Scientist: The target is a bacterial DUF5615 domain-containing protein: MLLDEDSQAKYLVNLLQAAGHDVVTVNLVGLMNRPDSVVLDYARQDQRVLLTRNCDDFHELHQTNPIHSGILAVYQNSDVAKNMSYQLIVKAIANLEAAEYKLNNQFVILNQWNY

The starting design is a 72-residue minibinder: QKSRPYYKKALQNVYFKIRKEIKKEAKSKKERKRLNEKLNDFFDFFSKNIELLEDMSEKEMYKYFLKKIISQ

Here is the predicted structure of the unmutated complex.
Amino acid sequence: MLLDEDSQAKYLVNLLQAAGHDVVTVNLVGLMNRPDSVVLDYARQDQRVLLTRNCDDFHELHQTNPIHSGILAVYQNSDVAKNMSYQLIVKAIANLEAAEYKLNNQFVILNQWNY
Amino acid sequence: QKSRPYYKKALQNVYFKIRKEIKKEAKSKKERKRLNEKLNDFFDFFSKNIELLEDMSEKEMYKYFLKKIISQ
């Protein structure tokens, strides 16, 4: 997985790695402050699922060119108490895997998989 | 008969279409924020109760959500 700049908190990285995911971050690969298109192109090239909190921009990029290894987006609320915890993000990914949902060329709002 | 992942995807498509309409229709940042929060609440509710949408096309979902979020 590639974690976008807004999703690369150390605790979330640790949780994803403990769940068995191969995780890189935008910071680790030197893409901090780069355009979202460059970040997505890196994920395409390295065949990684992208995790982001920037739903609108990556949805637009997906609509322009839908070929990638998958985009997982998490929308945020003004009331932070309504937001998915890091544990719930990991759970939602596990639910996608349990359903055998194929992520290739898919944009997924991860909040729909929090069950 | 279509699957639940199909309806989840259709609802996702509607979600982003309504976000674009909110950008067009909101008269202020405060109103845009309020409408987006209302949309998020509707989206969360129907994602957890996706069977309530299974008789609707994506176009019908869009018209329903647009009416509920923008109009009332």
């Amino acid at each position: 997985m590639l974690l976008d700049e807004d999703s690369q908190a150390k605790y979330l990285v640790n949780l994803l790695q403990a769940a068995g995911h191969d995780v890189v971050t935008v910071n680790l690969v030197g893409l901090m402050n780069r355009p979202d298109s460059v970040v997505l192109d890196y994920a395409r090239q390295d065949q990684r699922v992208l995790l982001t909190r920037n739903c609108d921009d990556f949805h637009e990029l997906h609509q322009t060119n839908p070929i990638h290894s998958g985009i997982l987006a998490v929308y945020q609320n003004s009331d932070v108490a309504k937001n998915m915890s890091y544990q719930l993000i990991v759970k939602a990914i596990a639910n996608l895997e349990a359903a055998e949902y194929k992520l290739n060329n898919q944009f997924v709002i991860l909040n729909q998989w929090n069950y | 008969q279509k699957s639940r992942p199909y309806y989840k995807k259709a609802l996702q498509n509607v979600y982003f279409k309504i976000r674009k309409e909110i950008k067009k229709e909101a008269k202020s940042k405060k109103e845009r924020k309020r409408l987006n929060e209302k949309l998020n609440d509707f989206f969360d509710f129907f994602s957890k109760n996706i069977e309530l949408l299974e008789d609707m096309s994506e176009k019908e979902m869009y018209k329903y959500f647009l009416k509920k979020i923008i109009s009332q």

Where do they meet?

Colleague: Binder helix 1 lies against the target strand from Gln106 to Ile109, also reaching Asp56, His59, Gln112 and Trp113. Helix 2 meets the target's Tyr75 to Ser78 loop, Lys82 and Gln112. All structures and effects on binding here are computed, not measured.

Scientist: Call the best design so far the reference. Does mutating binder lysine 23 to arginine improve binding? That helix 1 lysine has no lasting target contact.

Colleague: No, predicted binding is on a par. Arg23 forms a salt bridge with target Asp56, but binder Arg19 already pairs with that carboxylate, so a second partner may add little. Lys23 stays.

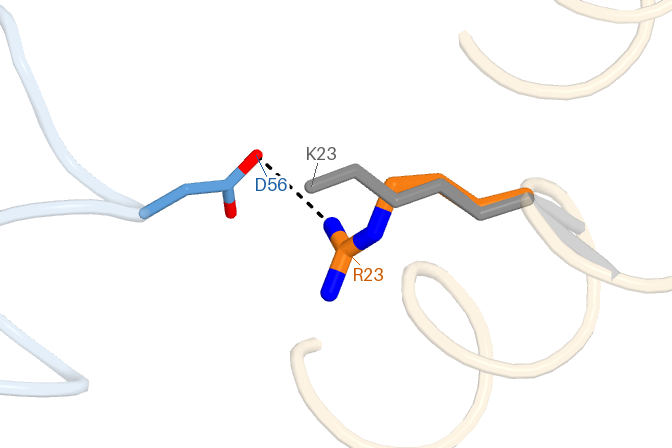
Lysine 23 to arginine near target Asp56, with the old side chain gray, the new one orange and target residues blue. Each close-up shows one of several predicted models, with close polar atoms joined by dashes; the discussion ignores those that don't recur across predictions.

Scientist: On helix 2, Glu37 hydrogen-bonds to the backbone and side chain of target Ser78. Which way does glutamate 37 to leucine shift affinity?

Colleague: Sharply downward, by prediction, so Glu37 stays. The mutant cannot be placed reliably on the target. Leucine's side chain cannot form hydrogen bonds, which plausibly loosens the hold on this loop.

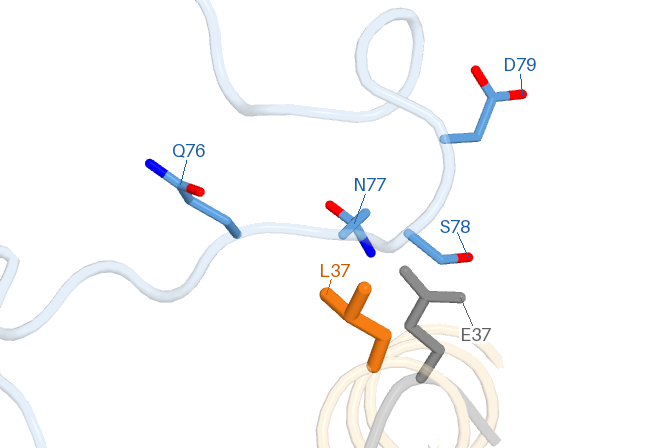
Glutamate 37 to leucine beside target Gln76, Asn77, Ser78 and Asp79.

Scientist: Where does a mutant combining glutamate 37 to aspartate, asparagine 40 to leucine and phenylalanine 43 to leucine land? Asn40 touches target Tyr75 and hydrogen-bonds to Asn77, while Phe43 rests on target Tyr75, Ile109 and Gln112.

Colleague: Above the reference in predicted binding, and all three carry forward. Asp37 keeps the bonds to target Ser78 and adds a backbone hydrogen bond to Asn77. Leu40 lies along target residues 75 to 77, and Leu43 touches Gln112. Binder Arg19 now reaches target Tyr75, and binder Asp41 bonds to Asn77, though helix 1 loses some packing. Helix 2 may fit the loop more closely, but no single mutation can take the credit.

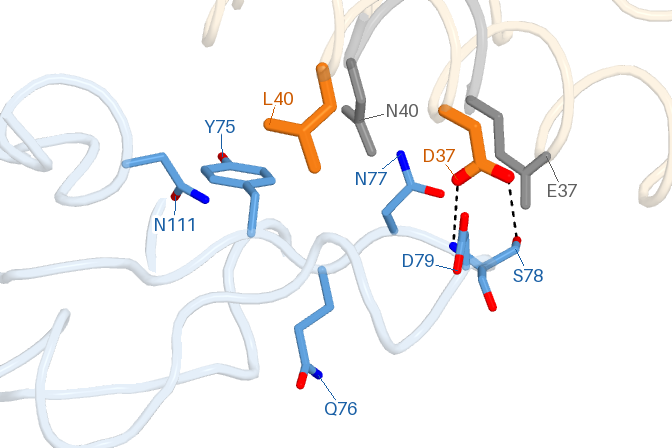
Glutamate 37 to aspartate and asparagine 40 to leucine, with target Tyr75 through Asp79 and Asn111.

Scientist: On helix 1, Leu11 grazes target Gln112, Gln12 hydrogen-bonds to the target backbone at Phe107 and Ile109, and Arg19 pairs with Asp56. Do leucine 11 to tyrosine, glutamine 12 to methionine and arginine 19 to asparagine together weaken binding?

Colleague: Yes, the predicted loss is large, and the reference stands. The binder shifts, with Tyr11 on target Gln112 and Met12 on target Tyr101 and Val108. Asn19 makes only a hydrogen bond to Asp56, while binder Lys23 takes over the salt bridge. Losing the bonds to the strand may contribute, although the three effects cannot be separated.

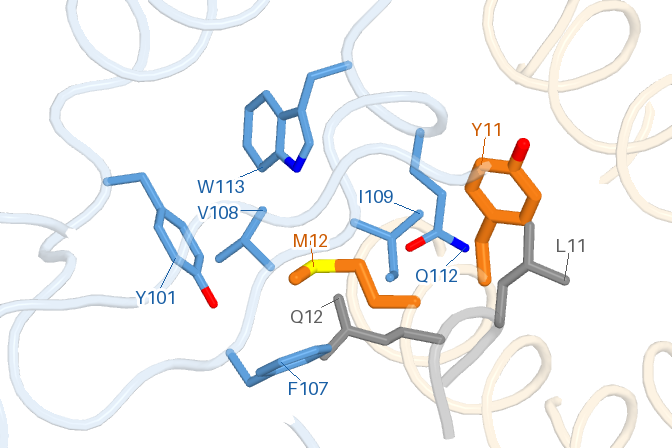
Glutamine 12 to methionine and leucine 11 to tyrosine, near target Tyr101, Val108 and Gln112.

Scientist: What is the expected outcome of glutamine 12 to glutamate alone, given those two backbone bonds?

Colleague: Likely comparable to the reference, which keeps Gln12. Glu12 retains the bond and packing with target Ile109 but loses the bond to Phe107. A carboxylate can accept hydrogen bonds but not donate them, and the missing one appears dispensable.

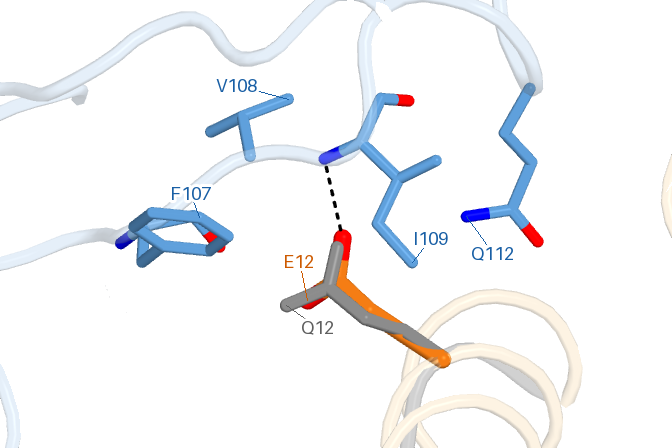
Glutamine 12 to glutamate beside target Phe107, Val108 and Ile109.

Scientist: Would leucine 11 to lysine, glutamine 12 to phenylalanine and lysine 48 to arginine disrupt binding? Gln12 holds the strand, whereas Leu11 and helix 2's Lys48 only brush target Gln112 and Asn114, respectively.

Colleague: Yes, modelled binding is severely disrupted, so none is kept. No dependable arrangement of the complex emerges. A phenyl ring may be too bulky against the strand, but there are no contacts to confirm that.

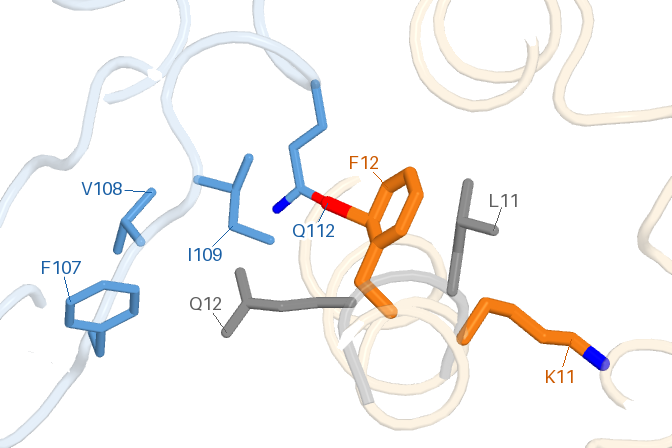
Glutamine 12 to phenylalanine and leucine 11 to lysine, near target Phe107, Ile109 and Gln112.

Scientist: Binder Lys8 hydrogen-bonds to target Gln112 and leans on Trp113, while Asp37 holds target Asn77 and Ser78. Does lysine 8 to leucine with aspartate 37 to lysine improve binding?

Colleague: No, it is predicted to be about level, so the reference is unchanged. Leu8 packs against Gln112 and Trp113, and the start of helix 1 gains contacts. Lys37 gives up the loop bonds and puts positive charge near target Lys82. A gain and a loss could be cancelling.

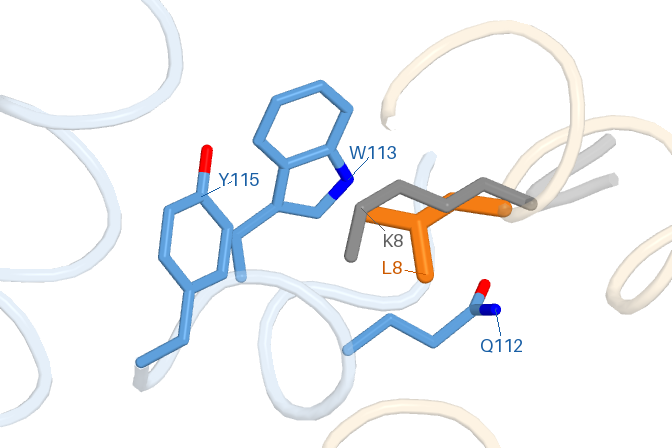
Lysine 8 to leucine with target Gln112, Trp113 and Tyr115.

Scientist: Which way does affinity move with glutamine 12 to valine, phenylalanine 16 to glycine and arginine 19 to phenylalanine? Phe16 covers target His59, Phe107 and Ile109, between Gln12's strand bonds and Arg19's salt bridge.

Colleague: Downward; affinity likely drops steeply, and the mutant is set aside. Its placement is too uncertain to read contacts from. Removing hydrogen bonds, nonpolar packing and a charge pair at once probably strips this face of its grip, and glycine may also destabilize the helix.

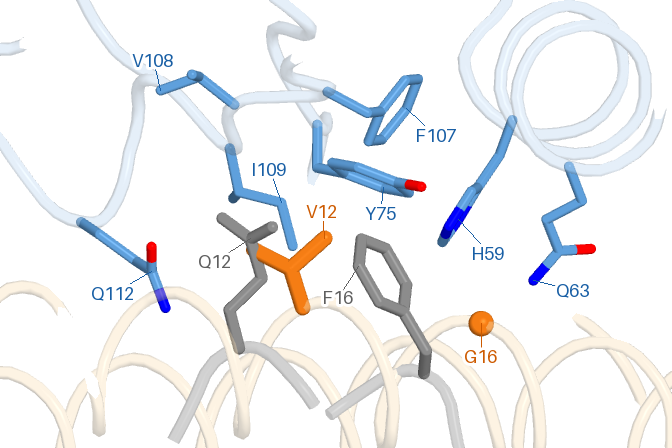
Glutamine 12 to valine and phenylalanine 16 to glycine, facing target His59, Phe107 and Ile109.

Scientist: Where does glutamine 12 to histidine land, replacing just the amide that bonds to the strand?

Colleague: On par in the predictions, so Gln12 remains. His12 rests on target Ile109 without either backbone bond, and binder Phe16 picks up target Tyr75. Those bonds therefore seem replaceable, and their loss alone is unlikely to explain the large drops in the triple mutants.

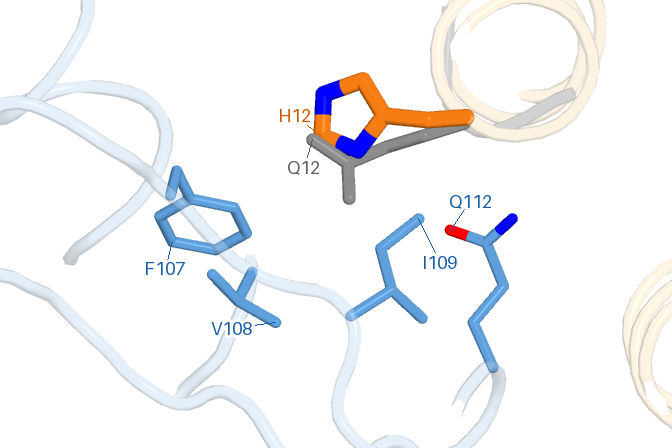
Glutamine 12 to histidine beside target Phe107, Val108 and Ile109.

Scientist: Does lysine 8 to leucine by itself weaken binding? The lysine bonds to target Gln112 through both its backbone and its side chain.

Colleague: No, it is predicted to strengthen it, and this becomes the reference. Leu8 keeps the backbone bond and packs against target Gln112 and Trp113. Binder Arg4 gains target Tyr115, and binder Pro5 gains target Tyr101 and Trp113. A nonpolar side chain seems to seat this end of the helix on the aromatic patch. It also implies that Lys37 offset this benefit earlier.

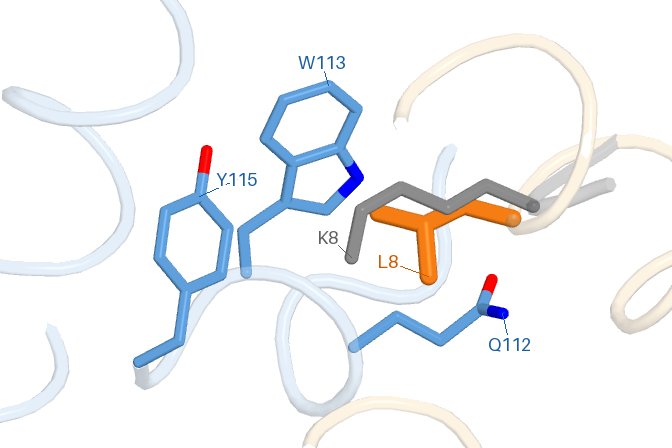
Lysine 8 to leucine near target Gln112, Trp113 and Tyr115.

Scientist: What should I expect from arginine 4 to tyrosine with leucine 40 to valine? Arg4 has that Tyr115 contact, and Leu40 spans target Tyr75, Gln76 and Asn77.

Colleague: Binding is likely much impaired, so neither is kept. Tyr4 finds no stable partner, and Val40 only skims Gln76 and Asn77. Binder Pro5 loses its aromatic contacts, and binder Ser47 its bond to target Gln112. Valine may be too short for the loop and is less suited to helices, but either mutation could be responsible.

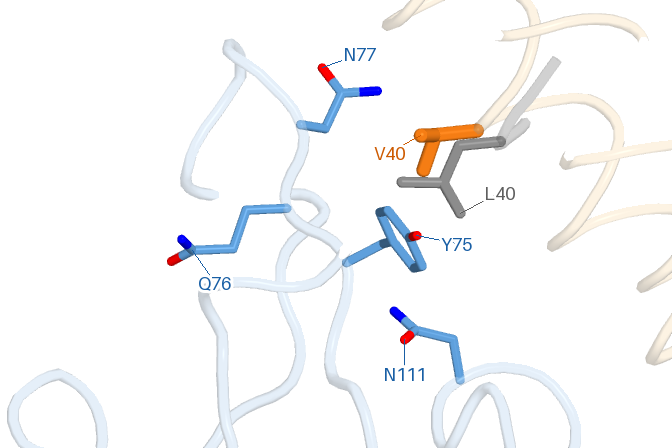
Leucine 40 to valine with target Tyr75, Gln76, Asn77 and Asn111.

Scientist: Would phenylalanine 16 to leucine with aspartate 44 to valine disrupt binding? Phe16 sits on target His59, Phe107 and Ile109, and Asp44, on helix 2, hardly reaches target Asn111.

Colleague: No, computed binding is enhanced, and both join the reference. Leu16 keeps the same three partners, and Val44 remains marginal. Binder Lys20 gains a hydrogen bond to target Gln63 and binder Leu40 reaches Asn111, while binder Leu8 and Lys33 lose some packing. The smaller leucine might let the helices settle differently, or removing the charge at 44 might help.

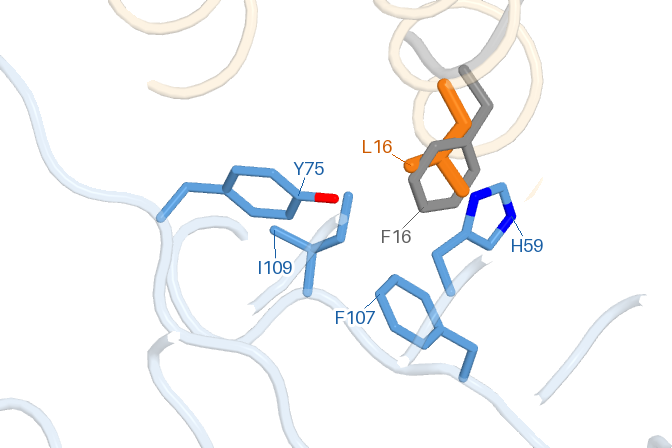
Phenylalanine 16 to leucine among target His59, Tyr75, Phe107 and Ile109.

Scientist: Binder Tyr15 lies against target Tyr75 and Ile109. Is binding improved by tyrosine 15 to phenylalanine?

Colleague: No, it is expected to be much the same, and Tyr15 stays. Phe15 keeps both contacts, suggesting that the ring does the work and the hydroxyl matters little.

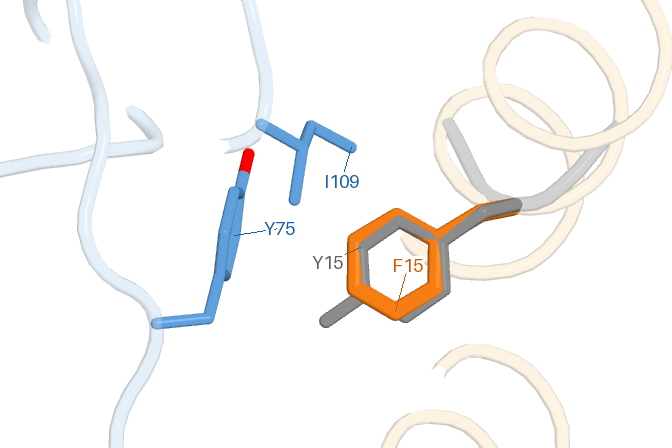
Tyrosine 15 to phenylalanine beside target Tyr75 and Ile109.

Scientist: In which direction does aspartate 37 to tyrosine move affinity? Asp37 touches target Asn77 and still hydrogen-bonds to Ser78.

Colleague: Downward; affinity likely falls, so Asp37 stays. Tyr37 touches both residues but makes no bonds to Ser78, and binder Leu40 loses target Gln76. As with leucine and lysine here, the likely cost is losing a carboxylate that accepts hydrogen bonds from the loop.

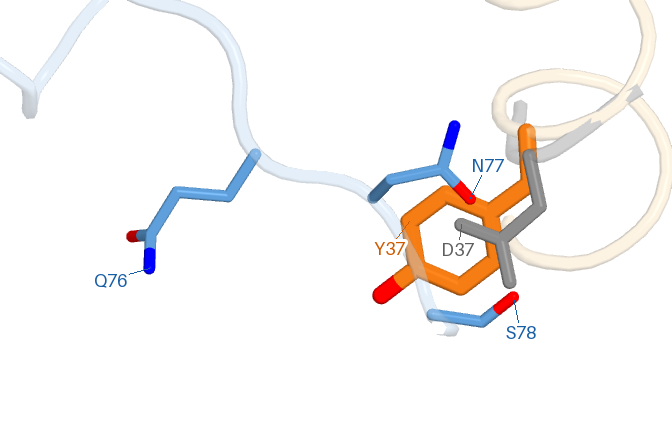
Aspartate 37 to tyrosine with target Gln76, Asn77 and Ser78.

Scientist: Lys30, on helix 2, has no persistent target contact. Where does lysine 30 to glutamate land?

Colleague: Level with the reference in predicted binding, and it is not kept. Glu30 finds no partner either, so the charge reversal is probably too distant to matter.

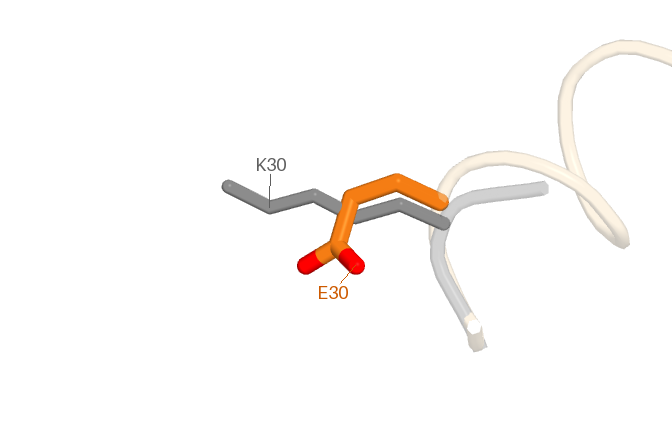
Lysine 30 to glutamate, with no target residue near enough to show.

Scientist: Do arginine 4 to leucine and leucine 16 to tryptophan weaken binding? Arg4 rests on target Tyr115, and Leu16 on target His59, Phe107 and Ile109.

Colleague: Yes, greatly, according to the prediction, so the reference holds. Leu4 still touches Tyr115. Trp16 hydrogen-bonds to His59 and spreads onto target Asp56 and Tyr75, but leaves Ile109. Binder Lys9 and Lys20 lose their bonds to target Gln106 and Gln63, respectively. The large indole may displace helix 1, although a cost from Leu4 cannot be excluded.

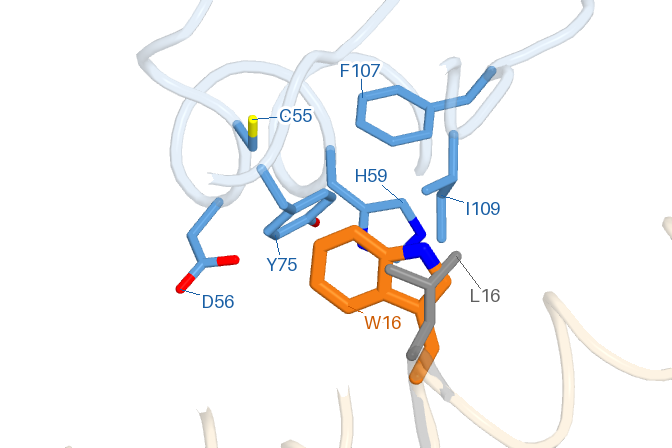
Leucine 16 to tryptophan among target Asp56, His59, Tyr75, Phe107 and Ile109.

Scientist: Which design is best overall?

Colleague: The one carrying Leu8, Leu16, Asp37, Leu40, Leu43 and Val44. Its interface is confidently modelled, and it is predicted to bind far better than the start: QKSRPYYLKALQNVYLKIRKEIKKEAKSKKERKRLNDKLLDFLVFFSKNIELLEDMSEKEMYKYFLKKIISQ

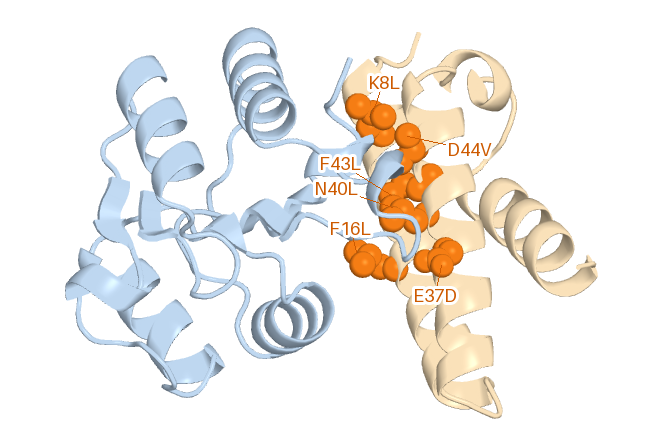
The final complex, with the target pale blue, the binder pale orange and side chains that differ from the start as orange spheres.

Scientist: So what does this target want from a binder?

Colleague: On helix 1, the predictions favor leucine at 8 against target Trp113, an aromatic ring at 15 on target Tyr75 and Ile109, and a medium-sized nonpolar residue at 16 against target His59, Phe107 and Ile109. Binder position 12 accepts glutamine, glutamate or histidine beside the strand, while Arg19 supplies a positive partner for target Asp56.

On helix 2, they favor a carboxylate at 37 for target Ser78, with leucines at 40 and 43 against the target loop and Gln112. Binder Asp41 and Ser47 add polar links to target Lys82 and Gln112.

They argue against leucine, lysine or tyrosine at 37. Glycine or tryptophan at 16, valine at 40, nonpolar residues at 12 and replacing Arg4 or Arg19 also look risky, though each appears only alongside other mutations, as do the favored leucines at 16, 40 and 43.